# Fitting a nanobody to a putative pterin-4-alpha-carbinolamine dehydratase

A surface that mixes nonpolar and charged side chains poses a chemical problem: a binder must cover the nonpolar parts without leaving the charges short of water or partners. The target here, a putative pterin-4-alpha-carbinolamine dehydratase from Micrococcaceae, presents such a site, with helices bearing alanine, leucine, glutamate and arginine beside an N-terminal loop.

Target sequence: MDDAAHPDGIHAVDPQGQDALAAAVAGLPDWRLIGDRLVASYRFRGAPPAVAFIGTVGALAEELGHHPDLDWRYNTVHLASTTHDAGGRVTGKDLALARAVSEAAQAAGAKVVTGDRSGP

Starting nanobody: EVQLVESGGGVVQPGGSLRLSCVASRIGYRLGIMAWYRQTPGNQRDWLATILRTGMTPYADSVKGRFTVSRDNAKNTVYLQMNSLRPEDTALYYCRDLKYDYWGQGTLVTVSS

In silico complex, binder last:
């Protein structure tokens, strides 16, 4: 048990097939799979906490090496994540980002916006 | 294959303190963005706190002010310092690697008189 590995050689585990992806997304109640993208929307009491949350999402994205599409509208932040170099599908990179963002949103007191089935 | 190992659990009286540790089983594996969770019987795992390599640490409201997450990068270890413990804090405590979704086996904390 003495194998050394470079940390940058370790990749997030990709879901294997549609059933594994559905199970992974079921573990992320803030997020929905819409087409080839994971999507979530978060509402705050006003613009300042929404902007602070955007800064947190940026820090998470940098540490994870994976960045979402982000649309800020006053007190609401809309996020979408896909892996472009994997043919524009959801991979373990998107799942890692989504789980980290969900926890940060909870810490920030965000309300999860439901019922928004497609963006503009 | 990486396993995370929690330690430091035990029995403590209300008002007491414990420090939990989390390490990786694999030599050379560097802990990245990490989180702590807890689970009581019959319930889902509750998120408690996350720590980034930069030191940013979001906390759940239920533990703010009582729990502190920290890291020692030289020891490749993440800690959860739990103060002012209450019977409601009795749970199995897990660390999780948020990037790769690895979990530990958990360490039991019991707060009782």
């Amino acid at each position: 048990m003495d194998d050394a590995a470079h940390p940058d050689g370790i990749h997030a585990v990709d879901p294997q097939g549609q059933d594994a992806l559905a199970a992974a997304v079921a573990g992320l109640p803030d997020w929905r799979l819409i087409g080839d993208r994971l999507v979530a929307s978060y509402r705050f009491r006003g613009a300042p906490p929404a902007v602070a949350f955007i800064g947190t999402v940026g820090a998470l994205a940098e540490e994870l090496g994976h960045h979402p599409d982000l649309d800020w509208r006053y007190n609401t932040v809309h996020l979408a994540s896909t892996t472009h170099d994997a043919g524009g599908r959801v991979t373990g990179k998107d799942l890692a980002l989504a789980r980290a963002v969900s926890e940060a949103a909870q810490a920030a007191g965000a309300k999860v916006v439901t019922g928004d089935r497609s963006g503009p | 294959e990486v396993q995370l190992v929690e330690s430091g659990g035990g029995v403590v009286q209300p008002g007491g303190s414990l420090r939990l540790s989390c390490v990786a089983s694999r030599i050379g594996y560097r802990l990245g963005i990490m989180a702590w969770y807890r689970q009581t019987p019959g319930n889902q795992r509750d998120w408690l706190a996350t720590i980034l390599r930069t030191g940013m640490t979001p906390y759940a409201d239920s533990v703010k002010g009582r729990f502190t997450v920290s890291r020692d990068n030289a020891k490749n270890t993440v800690y959860l310092q739990m103060n002012s413990l209450r019977p409601e804090d009795t749970a199995l405590y897990y660390c999780r690697d948020l990037k790769y979704d690895y979990w530990g086996q958990g360490t039991l904390v019991t707060v009782s008189s």

All structures and outcomes here are computed, and none has been checked by experiment. Residues are numbered sequentially along each chain, not by an antibody scheme. Each step edits the parent, the best design so far.

## Step 1: Ala35Met

Binder Ala35, in CDR1, only grazes target Glu103. With methionine in its place, the binder is predicted to bind far worse, and alanine stays. No reliable pose emerges, perhaps because the longer side chain lacks room.

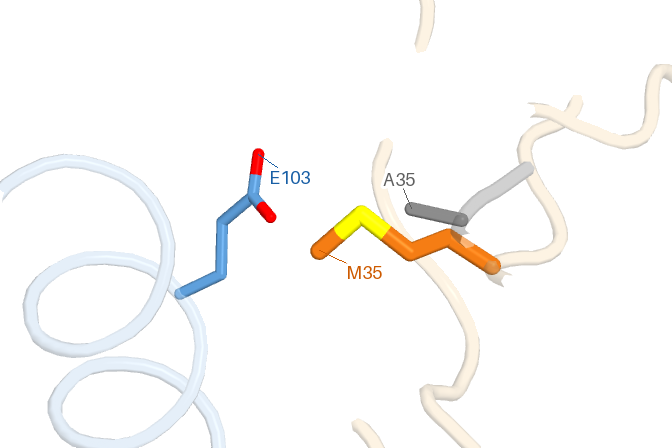
Ala35Met beside target Glu103, with the old side chain gray, the new one orange and the target blue. In every panel, a dashed line is a polar contact in that particular model; the discussion ignores those that don't recur across predictions.

## Step 2: Lys99Val

Binder Lys99, in CDR3, rests against target Leu64. Valine is estimated to diminish binding greatly, so lysine remains. The variant cannot be placed with confidence. Lysine's reach or its charged tip may matter, and valine has neither.

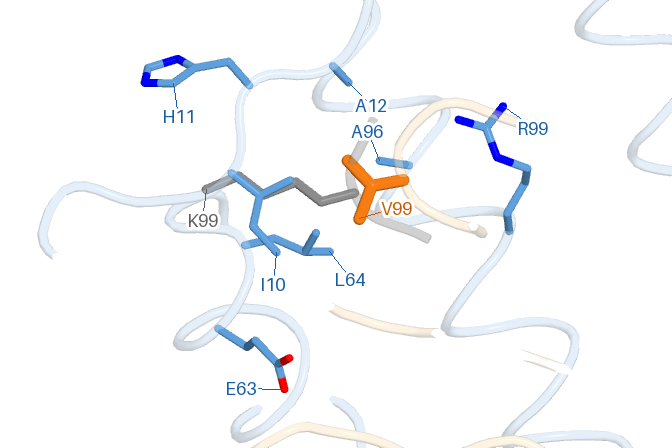
Lys99Val with target residues including Ala12, Glu63 and Leu64.

## Step 3: Leu52Tyr

Binder Leu52, in CDR2, lies against target Ala59, Leu60 and Glu63. Given tyrosine, predicted binding drops, and the edit is discarded. The resulting pose is uncertain; a broad, rigid ring may fit this helical surface less well than leucine.

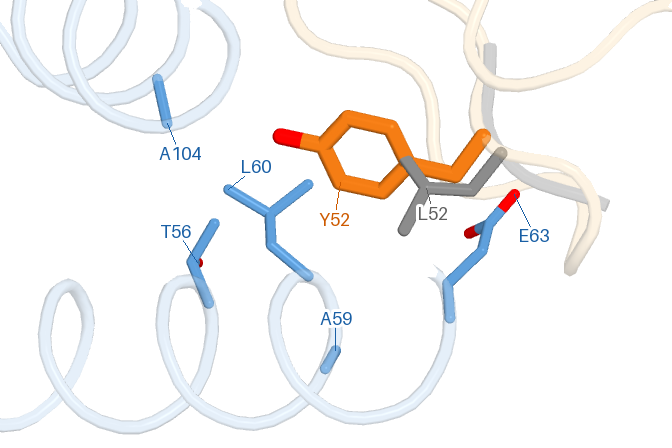
Leu52Tyr near target Ala59, Leu60 and Glu63.

## Step 4: Leu98Met

Binder Leu98, in CDR3, contacts target Arg99, Ala100 and Glu103, and its backbone hydrogen-bonds to that arginine. In the methionine variant, the predicted hold is stronger, and this becomes the parent. Met98 still touches target Arg99 and Ala100, but loses the hydrogen bond and the Glu103 contact. These changes do not explain the gain, though an unbranched, flexible nonpolar chain may settle more easily here.

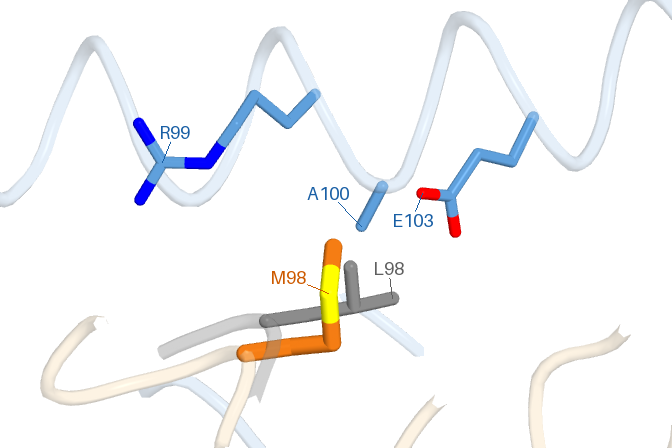
Leu98Met with target Arg99, Ala100 and Glu103.

## Step 5: Arg96Tyr

Binder Arg96, in CDR3, sits against target Arg99 despite their like charges. Grafting tyrosine onto the parent greatly loosens its modelled grip, so arginine stays. No dependable pose is found. Arg96 forms a salt bridge with target Glu103 in the starting design; although the parent lacks that bridge, the positive charge may still suit the neighborhood.

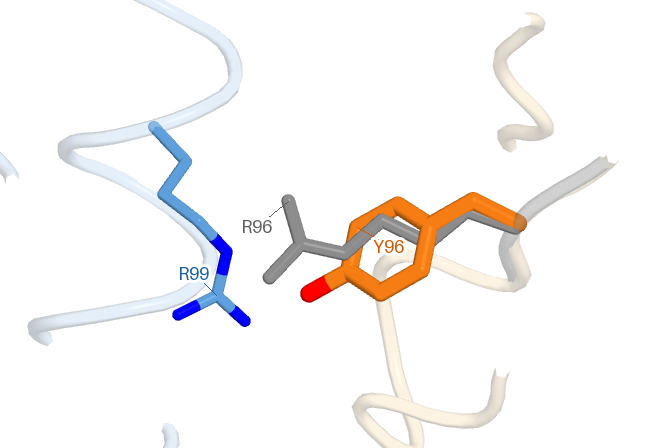
Arg96Tyr laid onto the parent's pose, beside target Arg99.

## Step 6: Met98Gln

Binder Met98 lies against target Arg99 and Ala100. With glutamine there, the binder is expected to bind far worse, and methionine is retained. The complex is no longer well defined. Since the two side chains are similar in length, the likely cost is partly burying a polar amide.

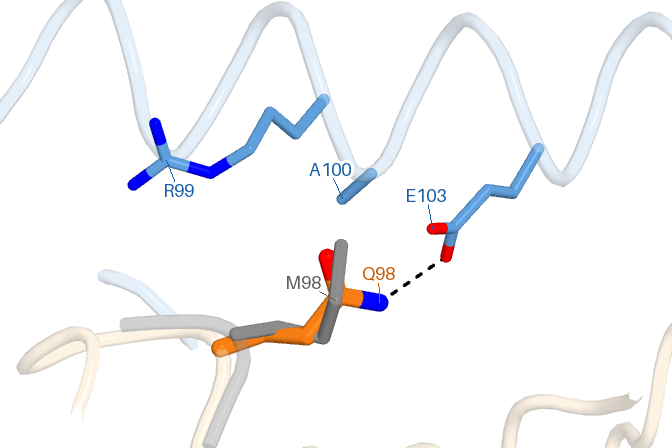
Met98Gln with target Arg99, Ala100 and Glu103.

## Step 7: Thr50Gln

Binder Thr50, in CDR2, hydrogen-bonds to target Glu103. Glutamine is computed to diminish binding and is not kept. It bonds instead to the backbone of target Ala100. Binder Tyr37 gains packing against target Glu103, and binder Met98 and Lys99 gain backbone hydrogen bonds to target Arg99. However, binder Trp47 loses its hydrogen bond to target Glu103, as does the backbone of binder Thr54 to target Glu63. The longer side chain seems to shift the interface at a net cost.

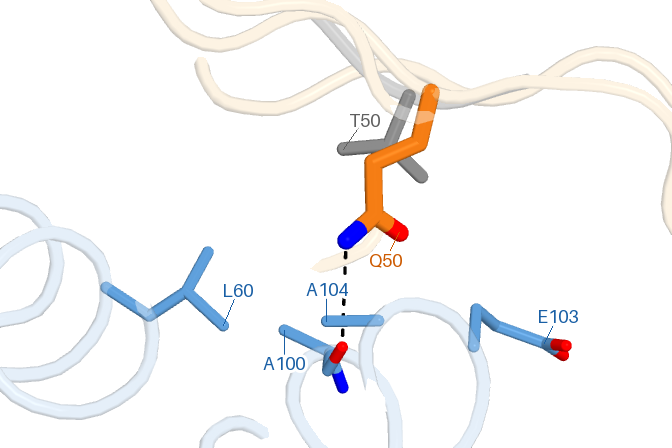
Thr50Gln with target Leu60, Ala100, Glu103 and Ala104.

## Step 8: Tyr59Met

Binder Tyr59, in CDR2, brushes target Ala107. Given methionine, predicted binding rises, and the edit joins Leu98Met in the parent. Met59 touches the same alanine just as lightly, so the contacts leave the gain unexplained.

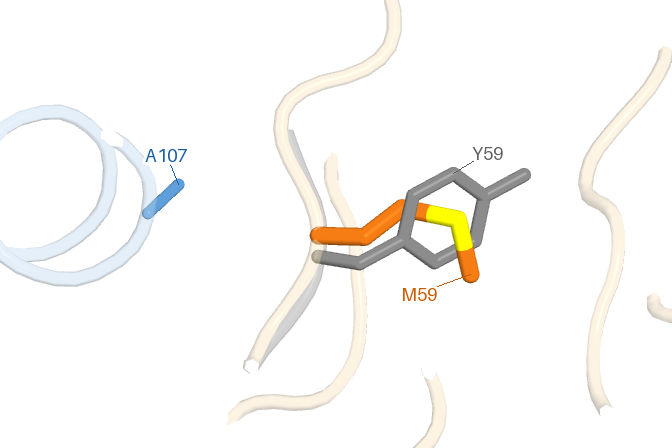
Tyr59Met beside target Ala107.

## Step 9: Thr54Asn

Binder Thr54, in CDR2, hydrogen-bonds through its backbone to target Glu63. In the asparagine variant, the predicted hold is about the same, and the parent stands. The bond persists, probably because it needs no particular side chain. Elsewhere, binder Tyr29 and Tyr100 gain contact with target His6, while binder Met56 leaves target Ala59.

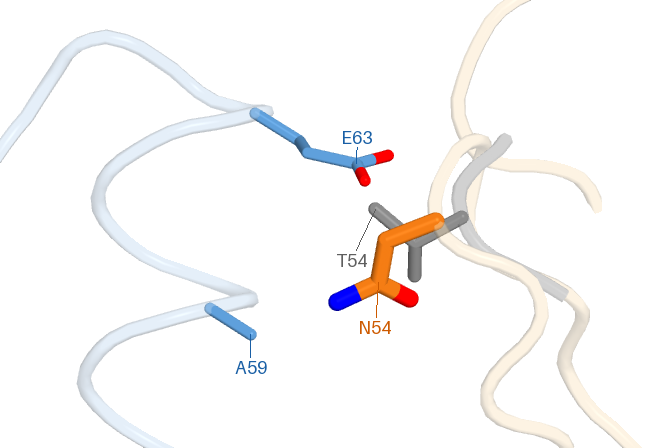
Thr54Asn with target Ala59 and Glu63.

## Step 10: Arg53His

Binder Arg53, in CDR2, leans on target Glu63 and makes a backbone hydrogen bond to it. Putting histidine into the parent loosens its predicted grip, so arginine remains. Both contacts survive and cannot account for the loss. Histidine, mostly neutral, may offer the glutamate less electrostatic attraction.

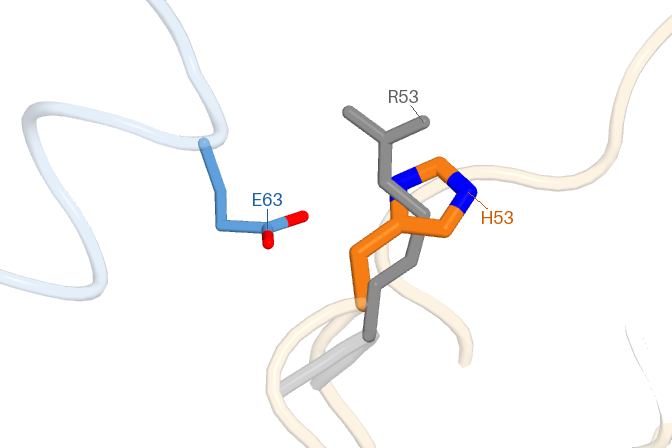
Arg53His beside target Glu63.

## Step 11: Met98Phe

Binder Met98 meets the target helix at Arg99 and Ala100. With phenylalanine in place, the binder is predicted to bind far worse, and the edit is dropped. No convincing pose results. Nonpolar character alone appears insufficient: the ring is probably too bulky or rigid for a space that accepts leucine and methionine.

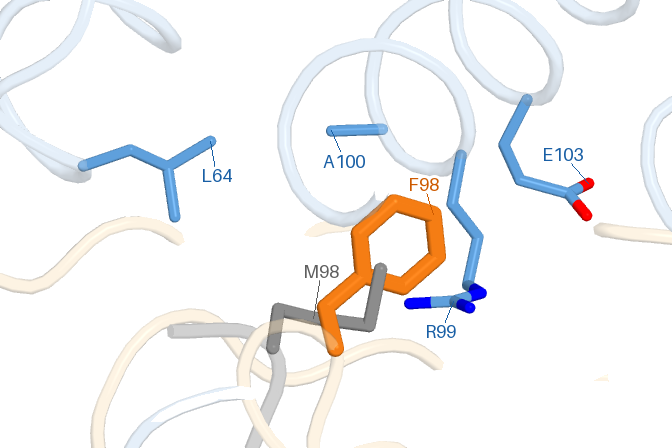
Met98Phe with target Leu64, Arg99, Ala100 and Glu103.

## Step 12: Lys99Ile

Isoleucine replaces binder Lys99, which touches target Leu64. The edit is estimated to diminish binding sharply and is set aside. The binder's placement becomes uncertain. One more carbon than valine apparently does not replace lysine's length or charge.

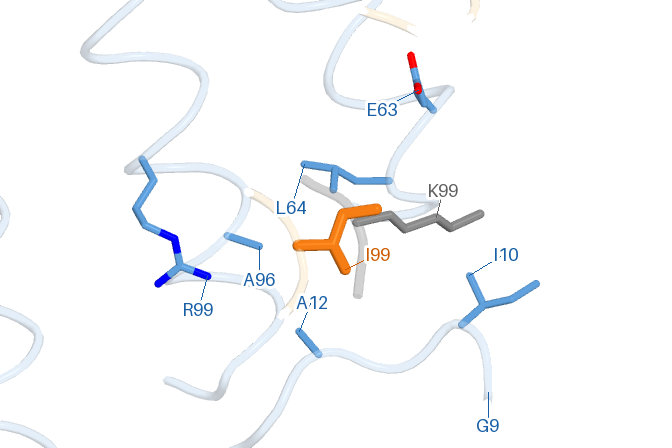
Lys99Ile with target residues including Ile10, Glu63 and Leu64.

## Step 13: Lys99Leu

Binder Lys99, still against target Leu64, becomes leucine. Predicted binding drops steeply, and lysine stays. Again no trustworthy pose emerges. Unlike valine and isoleucine, leucine does not branch at the beta carbon, so the shared problem is more likely the loss of a long, flexible, charged chain.

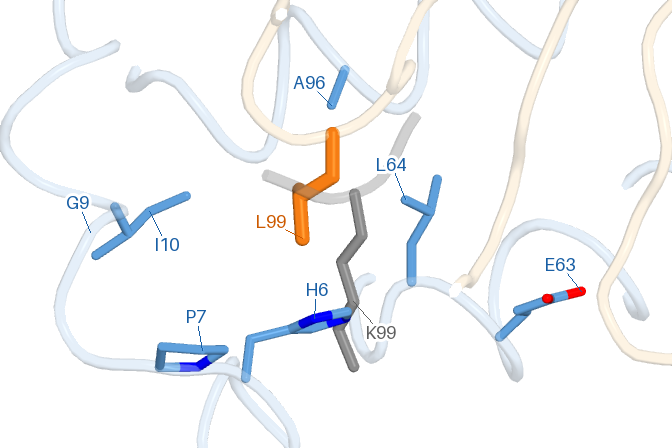
Lys99Leu with target residues including His6, Ile10, Glu63 and Leu64.

## Step 14: Ile33His

Binder Ile33, in CDR1, also contacts target Leu64. In the histidine variant, the modelled hold is far weaker, so isoleucine is kept. The binder adopts a different pose, with His33 hydrogen-bonding to target Asp19 and touching target Ala22. A polar ring may disrupt a nonpolar contact that helps set the original orientation.

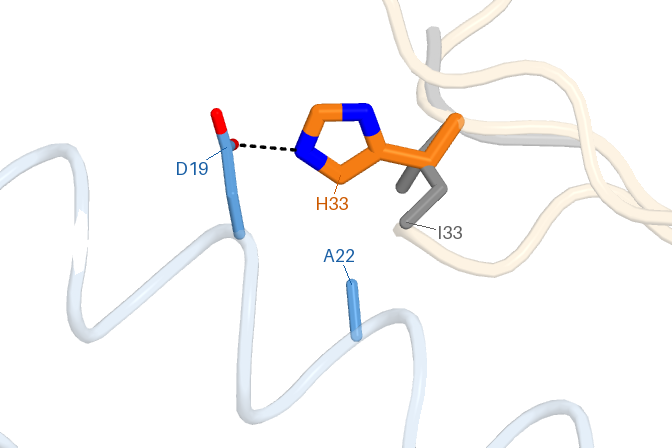
Ile33His with target Asp19 and Ala22, the parent laid onto the variant's pose.

## Step 15: Pro58Val

Binder Pro58, in CDR2, scarcely reaches target Ala104 and Ala107. Grafting valine onto the parent improves its predicted grip, and the edit is carried forward. Val58 now packs against target Ala104. Binder Tyr100 gains contact with target His6, while binder Trp47 and Leu52 lose target Gln106 and Leu60, respectively. Better coverage of the alanine may explain the gain, as may release from proline's backbone constraint.

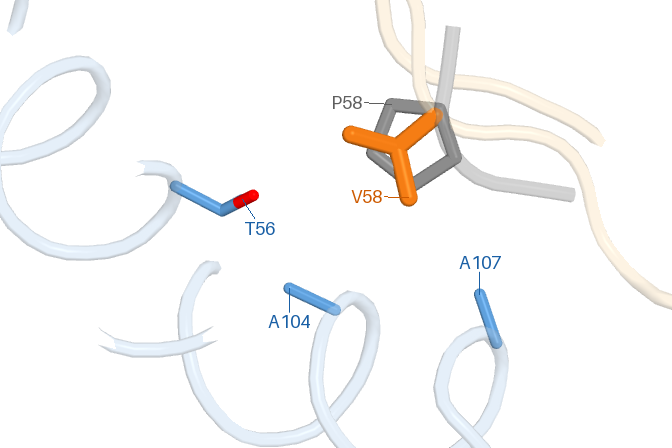
Pro58Val with target Thr56, Ala104 and Ala107.

## Step 16: Arg26Gln

Binder Arg26, in CDR1, skims target Pro7 and Asp8. With glutamine in place, the binder is expected to bind about equally well, and the parent is retained. Gln26 makes no steady target contact, suggesting that this edge position contributes little.

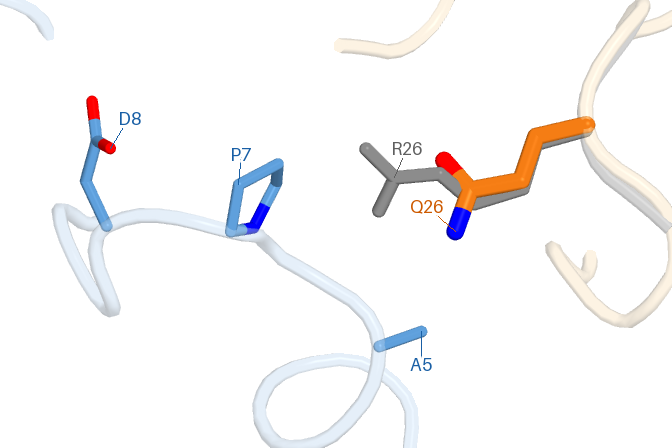
Arg26Gln with target Ala5, Pro7 and Asp8.

## Pro58Val/Tyr59Met/Leu98Met

The best design overall carries Pro58Val/Tyr59Met/Leu98Met. It is predicted to bind far better than the starting nanobody, with a confidently modelled interface.

Final sequence: EVQLVESGGGVVQPGGSLRLSCVASRIGYRLGIMAWYRQTPGNQRDWLATILRTGMTVMADSVKGRFTVSRDNAKNTVYLQMNSLRPEDTALYYCRDMKYDYWGQGTLVTVSS

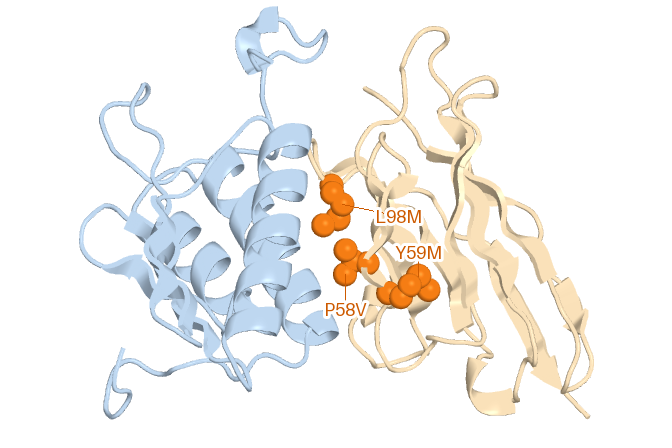
The whole complex, with the target pale blue, the binder pale orange and the Pro58Val/Tyr59Met/Leu98Met side chains as orange spheres.

## What this target wants from a binder

The predictions favor moderately sized nonpolar side chains against the helices: binder Met98 on target Arg99 and Ala100, binder Val58 on target Ala104, binder Leu52 on target Ala59 and Glu63, and binder Ile33 on target Glu63 and Leu64. They also prefer methionine to tyrosine at binder position 59, for no evident reason.

Around this packing, the favored design supplies polar partners. Binder Tyr37 and Trp47 hydrogen-bond to target Glu103, and the backbone of binder Arg53 to target Glu63. Binder Lys99 spans target Leu64 and His11 and pairs backbones with target Ala12, while binder Tyr100 and Asp101 lie along the same loop. The predictions favor keeping the positive side chains at binder positions 53, 96 and 99, even where a like charge is close.

In the binder, they disfavor the larger side chains tried at 35 and 50, aromatic rings at 52 and 98, polar replacements at 33 and 98, and branched nonpolar residues at 99. Positions 26 and 54 each tolerate the amide tried there, with little change in predicted binding.